# Substitutions in a nanobody directed at a PqqD family protein

A binder at this site had to pair with an exposed β-strand, cover a hydrophobic patch between that strand and the neighboring helices, and accommodate a rim of acidic side chains. The target was a PqqD family protein from an Oscillospiraceae bacterium, and the binder was a 116-residue nanobody. All structures were models, and computation, not experiment, decided whether a substitution strengthened, weakened or maintained binding.

Target sequence: MRRKHMKRNENYILRQVADEYILVPLTSDFDFNGIIALNEVGKEIYDLLPQVASQEELIERLYATFDAPREEITADAEGFLAALREEKILLD

Starting nanobody: EVQLVESGGGLVQAGGSLGLSCSASGLTSSILLMGWYRQAPGKQREFVARIYARVLMEYADTVKGRFTISRDNAKNTVYLQMNSLKPEDTAVYYCSSTTRSGVTYWGQGTLVTVSS

The two are predicted to dock like this:
Amino acid sequence: MRRKHMKRNENYILRQVADEYILVPLTSDFDFNGIIALNEVGKEIYDLLPQVASQEELIERLYATFDAPREEITADAEGFLAALREEKILLD
Amino acid sequence: EVQLVESGGGLVQAGGSLGLSCSASGLTSSILLMGWYRQAPGKQREFVARIYARVLMEYADTVKGRFTISRDNAKNTVYLQMNSLKPEDTAVYYCSSTTRSGVTYWGQGTLVTVSS
Repeated sequence: MRRKHMKRNENYILRQVADEYILVPLTSDFDFNGIIALNEVGKEIYDLLPQVASQEELIERLYATFDAPREEITADAEGFLAALREEKILLD
Repeated sequence: EVQLVESGGGLVQAGGSLGLSCSASGLTSSILLMGWYRQAPGKQREFVARIYARVLMEYADTVKGRFTISRDNAKNTVYLQMNSLKPEDTAVYYCSSTTRSGVTYWGQGTLVTVSS
């Protein structure tokens, strides 16, 4: 049986605009009246979400990829996931 | 004691640019997000921009394409670059920081005045 992956909201698409990556809602039902942008590292994390089953697995993948202290990677992952959940972009 | 200190406010003509910074000190928990809010005379404080985990930025529609938020992890410092300023951007700008424990701290504010 396949393990469960983190689930992104299919009503958002990622679109590159100049040097940023914009999460564009496909519907107009959102509470947040503004723009959500990711930098290049944020895009890499966003692309990993469907490939991991948990926050712990995400942190392990990021720690293997980036030359940064594990504490910073953990804090960044927690903040990033919290933001995506608040905006209903990550549905889990 | 936690302190957030804003700097960079001042008087600028419409169409001009101004950079704000805010340094956080005394924190005992890691920062999840930092942001900027503003309050014009007689109005409620409104969201301007915030940055999560150095990689996700959110902006109010009113500043889209003109303002840029960024963060320096080594110094716990957040920046707001404001370009193409308009008289309606005149406000006291407040820095905020929300920690892993869920506590939000506020600075004392820095005044930005944009003359026509």

Residues were numbered sequentially along each chain, not by an antibody scheme. In the starting model, nanobody CDR2 ran along the target strand, forming backbone hydrogen bonds from V55, M57 and Y59 to target N39, A37 and I35, respectively. All substitutions were in the nanobody, and each mutant was compared with its parent, the best design up to that point.

## 1. R54E and E58S

In CDR2, R54 formed salt bridges with target E72 and D76, while E58 touched target F32 and lay near the like charge of E87. The double mutant scored below the parent and gave no reliable bound model. Placing a glutamate beside acidic residues may have caused repulsion, but the two substitutions were not separated.

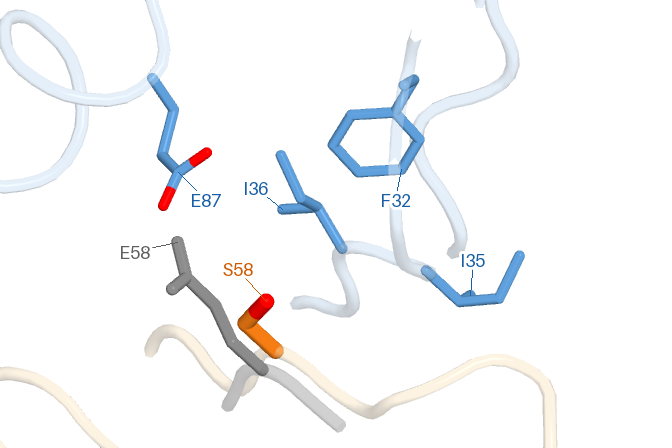
E58S near target F32, I35, I36 and E87, with the old side chain in gray, the new one in orange and target residues in blue. Here and below, any dashes link polar atoms that lie close in one sampled model; a bond that most other predictions lack is treated as absent in the text.

## 2. A53I and Y59L

CDR2 residue A53 sat against target helix residues D76, G79 and F80, and the backbone of Y59 paired with target I35. This mutant underperformed by a wide margin in silico and could not be placed with confidence. A branched isoleucine may have been too bulky so close to the helix, although Y59L could also have contributed.

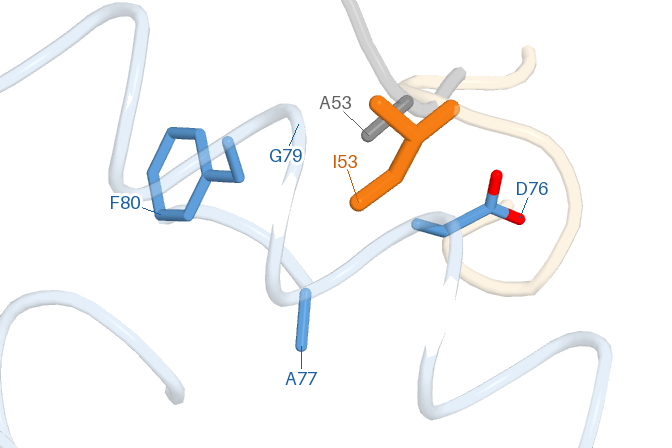
A53I beside target D76, A77, G79 and F80.

## 3. Y52F

Y52, in CDR2, rested against target A83 and hydrogen-bonded to E86. The mutant scored level with the parent, which was retained. Phenylalanine lost the hydrogen bond but contacted target G79 and A83, suggesting that the hydroxyl was dispensable.

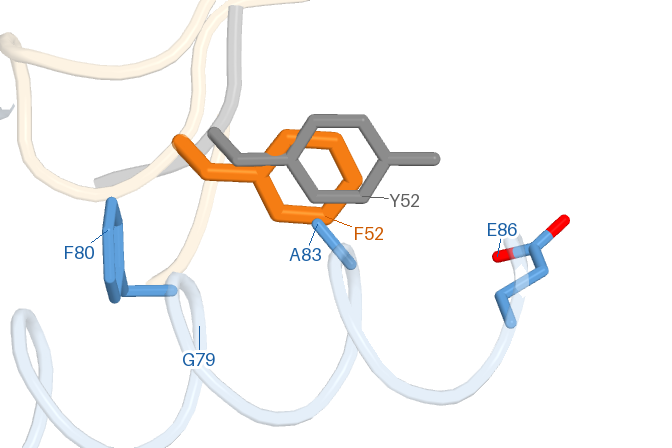
Y52F with target G79, F80, A83 and E86.

## 4. Y52L

Leucine replaced the same tyrosine, whose partners were target A83 and E86. The result fell far below the parent. No dependable complex emerged to explain the loss, though hydrophobicity alone was evidently insufficient at this position.

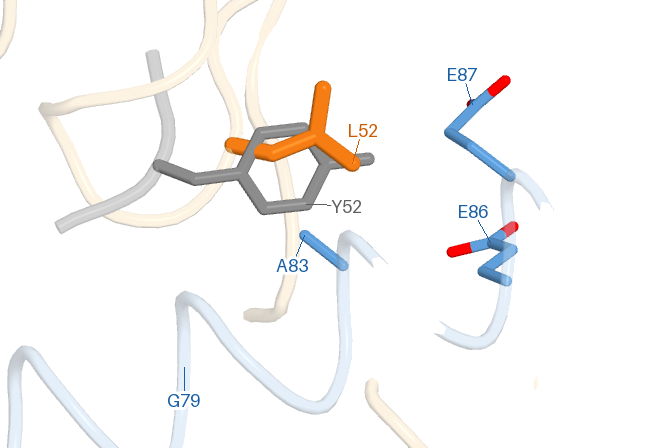
Y52L near target G79, A83, E86 and E87.

## 5. E58M

E58 lay against target F32, with its carboxylate close to that of E87. The methionine mutant outperformed the parent in silico and replaced it. M58 kept the contact with target F32 and added I36 and E87, while nanobody V55 traded target G42 for D76. The gain probably came from relieving charge repulsion and covering more nonpolar surface with a flexible, uncharged side chain.

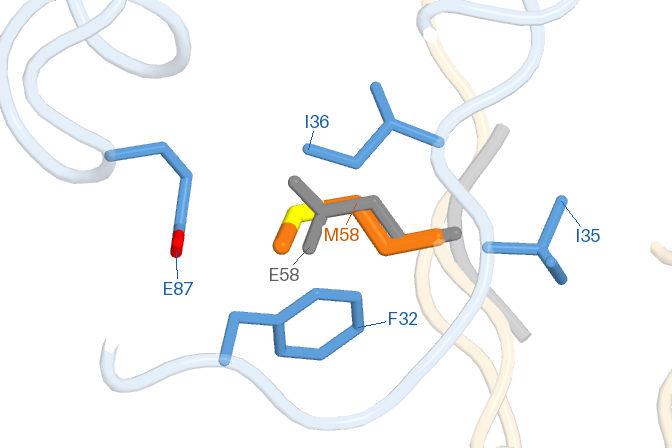
E58M among target F32, I35, I36 and E87.

## 6. R54S and L56A

R54 bridged to target E72 and D76, and CDR2 residue L56 filled the hydrophobic patch of target I36, L38, F80, A83 and L84. Together, the substitutions scored far below the E58M parent. S54 hydrogen-bonded to target D76, but A56 reached only F80, and nanobody Y59 and framework K64 both lost contact with target I35. Emptying the patch may have loosened the adjacent strand pairing, although this pair alone could not establish the cause.

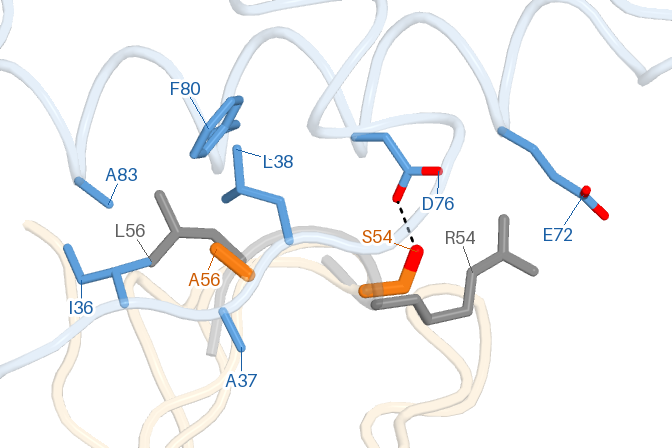
L56A and R54S with target I36, A37, L38, E72, D76, F80 and A83.

## 7. R100I

R100, in CDR3, formed a salt bridge with target E78. Its replacement by isoleucine underperformed in silico. I100 made no consistent contact with the target, so a charge pair appeared to have been lost without any compensating packing.

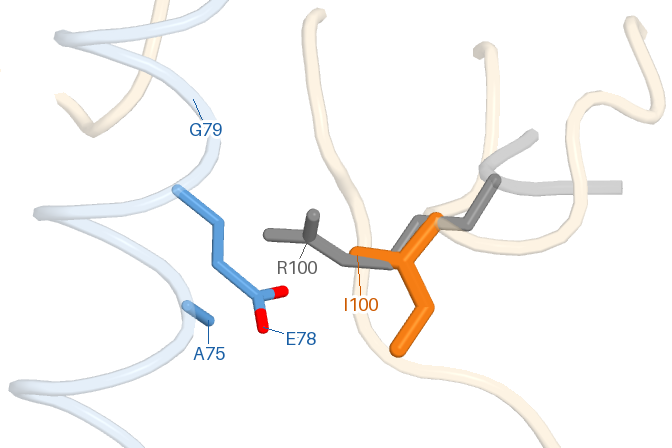
R100I near target A75, E78 and G79.

## 8. R54E and Y59G

These substitutions replaced the arginine facing target E72 and D76 and the tyrosine paired with target I35. The mutant scored well below the parent, and its binding mode was unresolved. Charge repulsion at position 54 and a more flexible backbone at position 59 were both plausible causes.

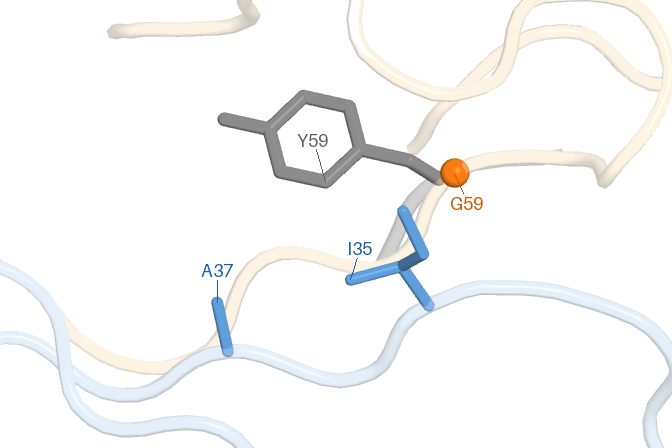
Y59G beside target I35 and A37.

## 9. Y59F

Y59 engaged target I35 through its main chain. Removing its hydroxyl left predicted binding essentially unchanged, and the substitution was not carried forward. F59 kept the same backbone hydrogen bond, consistent with a contact that did not involve the tip of the ring.

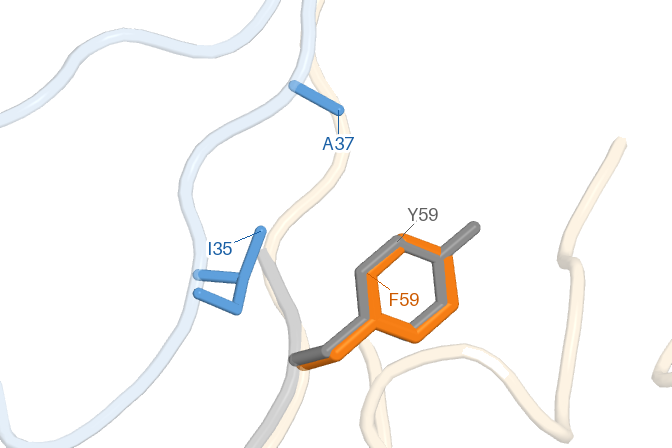
Y59F alongside target I35 and A37.

## 10. R54N and M57T

R54 paired with target E72 and D76, while M57 in CDR2 bonded to the backbone of target A37 and lay across A37 and L38. A large drop below the parent followed, with no credible bound arrangement. The short, branched threonine may have covered the strand less well than methionine, but its effect could not be distinguished from that of R54N.

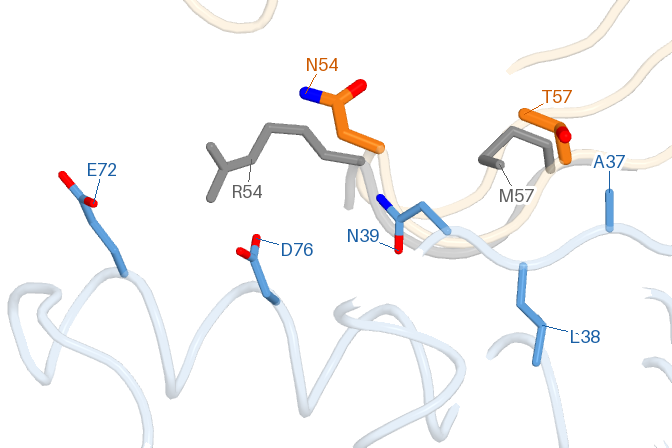
M57T and R54N with target A37, L38, N39, E72 and D76.

## 11. L56A

L56, which contacted target I36, L38, F80, A83 and L84, was here shortened on its own. The mutant underperformed severely in silico and lacked a well-defined complex. This substitution was therefore sufficient to cause a loss like that of mutant 6, probably because a methyl group could not fill the hydrophobic patch.

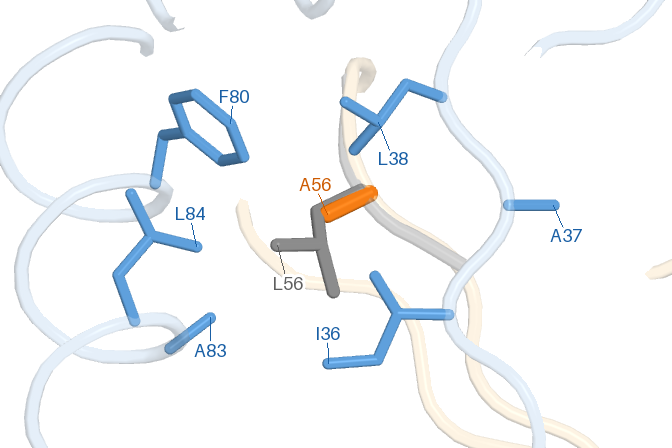
L56A amid target I36, A37, L38, F80, A83 and L84.

## 12. R54L

Besides its salt bridges to target E72 and D76, R54 made a backbone hydrogen bond to target N39. The leucine mutant scored on a par with the parent and was not adopted. L54 retained only the backbone bond, and nanobody V55 shifted from target D76 to G42. The salt bridges thus seemed to contribute little net benefit, as is common for solvent-exposed charge pairs.

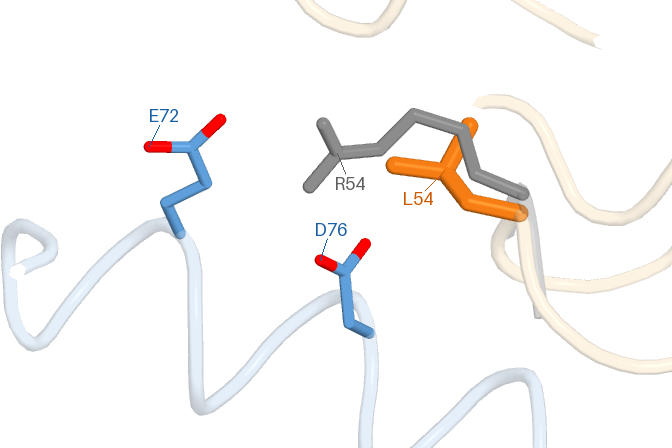
R54L facing target E72 and D76.

## 13. R54K

Lysine preserved the positive charge that R54 presented to target E72 and D76. It scored neither appreciably above nor below the parent, which again stayed in place. K54 kept the backbone bond to target N39 and the bridge to D76 but lost E72, and nanobody V55 shifted as in mutant 12. Position 54 appeared to tolerate quite different side chains.

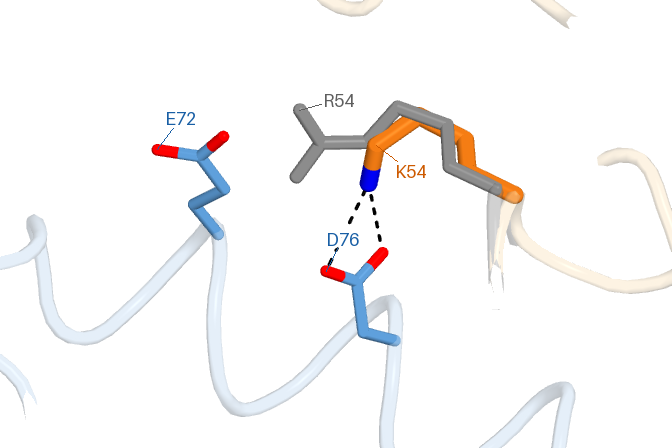
R54K opposite target E72 and D76.

## 14. M57V and Y59Q

M57 and Y59 paired with the target strand at A37 and I35, and M57 also touched target L38. The double mutant scored far below the parent, and no trustworthy pose was obtained. Both new residues could in principle form the same backbone bonds, so side chain packing or loop conformation may have mattered. Neither substitution was tested alone.

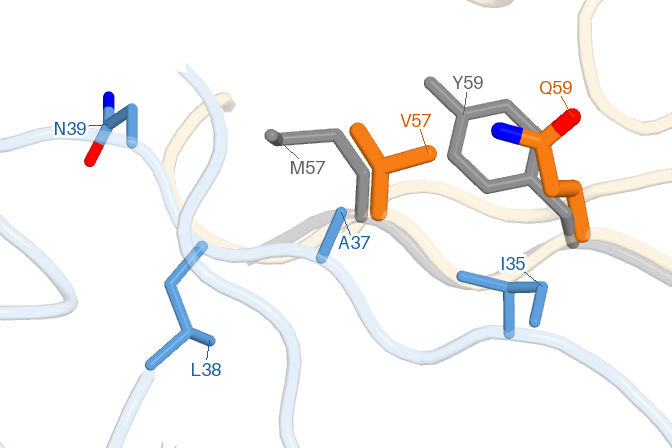
M57V and Y59Q along target I35, A37, L38 and N39.

## 15. Y52D

In the E58M parent, Y52 contacted target A83. Aspartate performed about as well in silico and was not retained. D52 still touched target A83, nanobody R50 gained a salt bridge to target E86, and nanobody A53 gained contact with target F80, while V55 exchanged target D76 for G42. These adjustments may have offset the missing ring, but the contacts did not clearly explain why aspartate was tolerated when leucine was not.

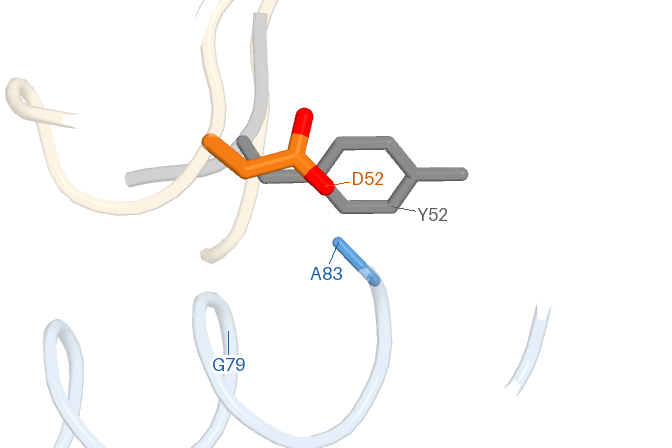
Y52D near target G79 and A83.

## 16. V55I and R100Q

V55, in CDR2, bonded to the backbone of target N39 and contacted N39, V41, D76 and F80, while R100 bridged to target E78. The mutant matched the parent in silico without displacing it. I55 reproduced the valine contacts, and Q100 had no persistent partner. Either polar glutamine was better tolerated than isoleucine at position 100, or V55I masked a loss.

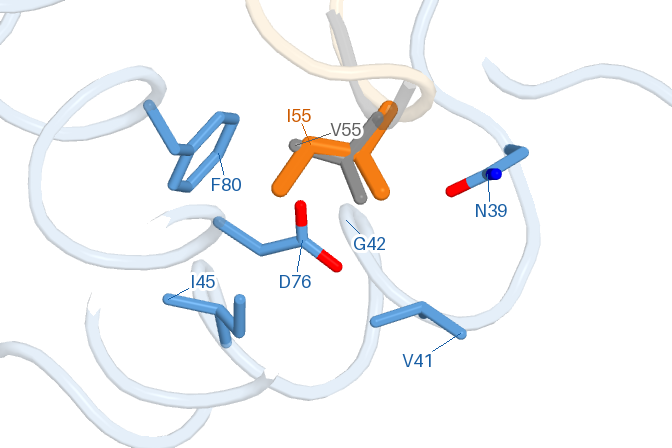
V55I surrounded by target N39, V41, G42, I45, D76 and F80.

## 17. R54S and R100K

Both substitutions replaced arginines, R54 facing target E72 and D76 and R100 facing target E78. The combination scored above the parent and became the new one. S54 kept the backbone bond to target N39 and hydrogen-bonded to D76, and K100 preserved the salt bridge to target E78. A compact polar residue may have suited position 54 while lysine maintained the CDR3 charge, but neither could be credited individually.

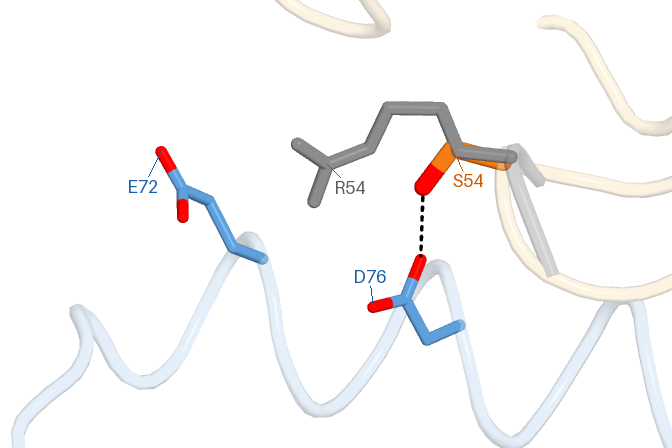
R54S next to target E72 and D76.

## 18. L56M

In the new parent, L56 contacted target I36, L38, F80 and A83. Methionine underperformed leucine in silico. M56 reached the same residues, and nanobody A53 gained contact with target G79, so the contacts did not account for the decline. The branched, less flexible leucine may simply have fitted the patch more closely.

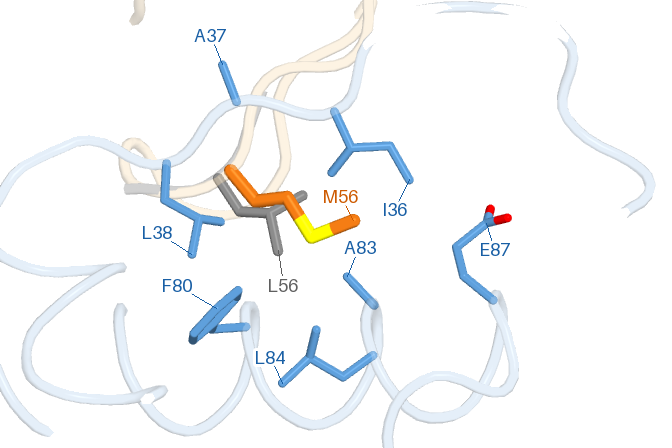
L56M within target I36, A37, L38, F80, A83, L84 and E87.

## 19. A53G

The parent's A53 lay against target D76. Removing its methyl group produced a mutant that scored far above the parent and was adopted. G53 only grazed target A75, D76 and G79, but its neighbors made new contacts: nanobody S54 added a backbone hydrogen bond to target D76, V55 regained target G42, and CDR1 residue L32 reached target E78. Glycine probably let the loop settle closer to the helix or adopt a more favorable backbone conformation.

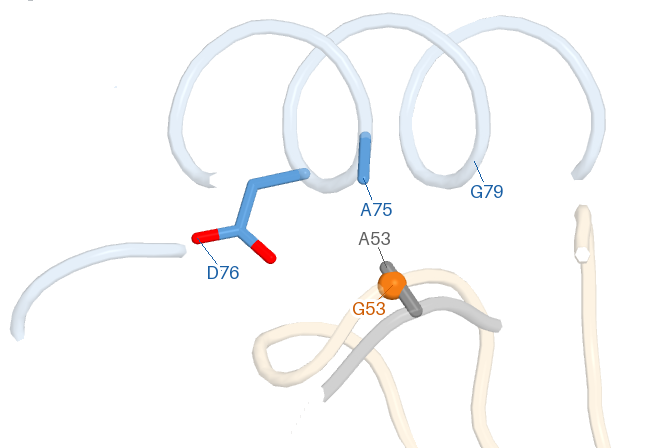
A53G beside target A75, D76 and G79.

## Final design and requirements of the site

The best design carried A53G, R54S, E58M and R100K. It scored far above the starting nanobody, and its interface was predicted with confidence.

Final nanobody: EVQLVESGGGLVQAGGSLGLSCSASGLTSSILLMGWYRQAPGKQREFVARIYGSVLMMYADTVKGRFTISRDNAKNTVYLQMNSLKPEDTAVYYCSSTTKSGVTYWGQGTLVTVSS

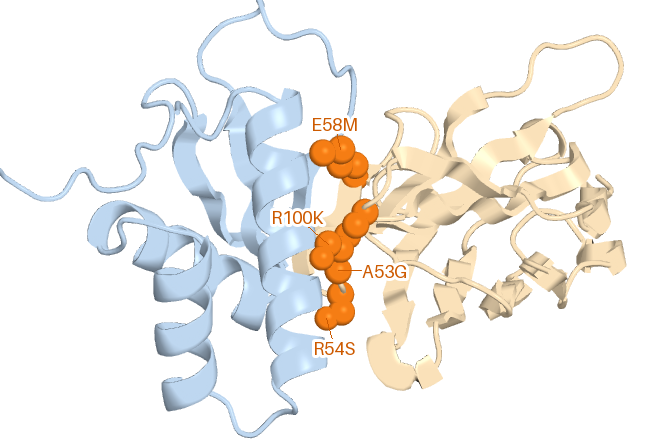
The final complex, with the target in pale blue, the nanobody in pale orange and side chains that differ from the start as orange spheres.

The predictions favored a CDR2 that paired with target I35, A37 and N39 through the backbones of nanobody residues 59, 57 and 55. Leucine at position 56 was preferred for the patch of target I36, L38, F80 and A83, with methionine poorer and alanine much poorer. Methionine at 58 suited target F32, I36 and E87 better than glutamate. Against the helix, the models favored glycine at 53, followed by serine at 54 to bond with target D76, although leucine and lysine had matched arginine at 54. Lysine or arginine at 100 supplied a partner for target E78, and framework F47, K64 and N73 supported the interface at target F32, I35 and D76.

Position 52 accepted tyrosine, phenylalanine or aspartate, position 59 either tyrosine or phenylalanine, and position 55 valine or, in a double mutant, isoleucine. The predictions argued against leucine at 52, isoleucine at 100 and a small residue at 56. Bulk at 53, glutamate at 54, short branched residues at 57 and nonaromatic residues at 59 also appeared unfavorable, though that evidence came only from double mutants.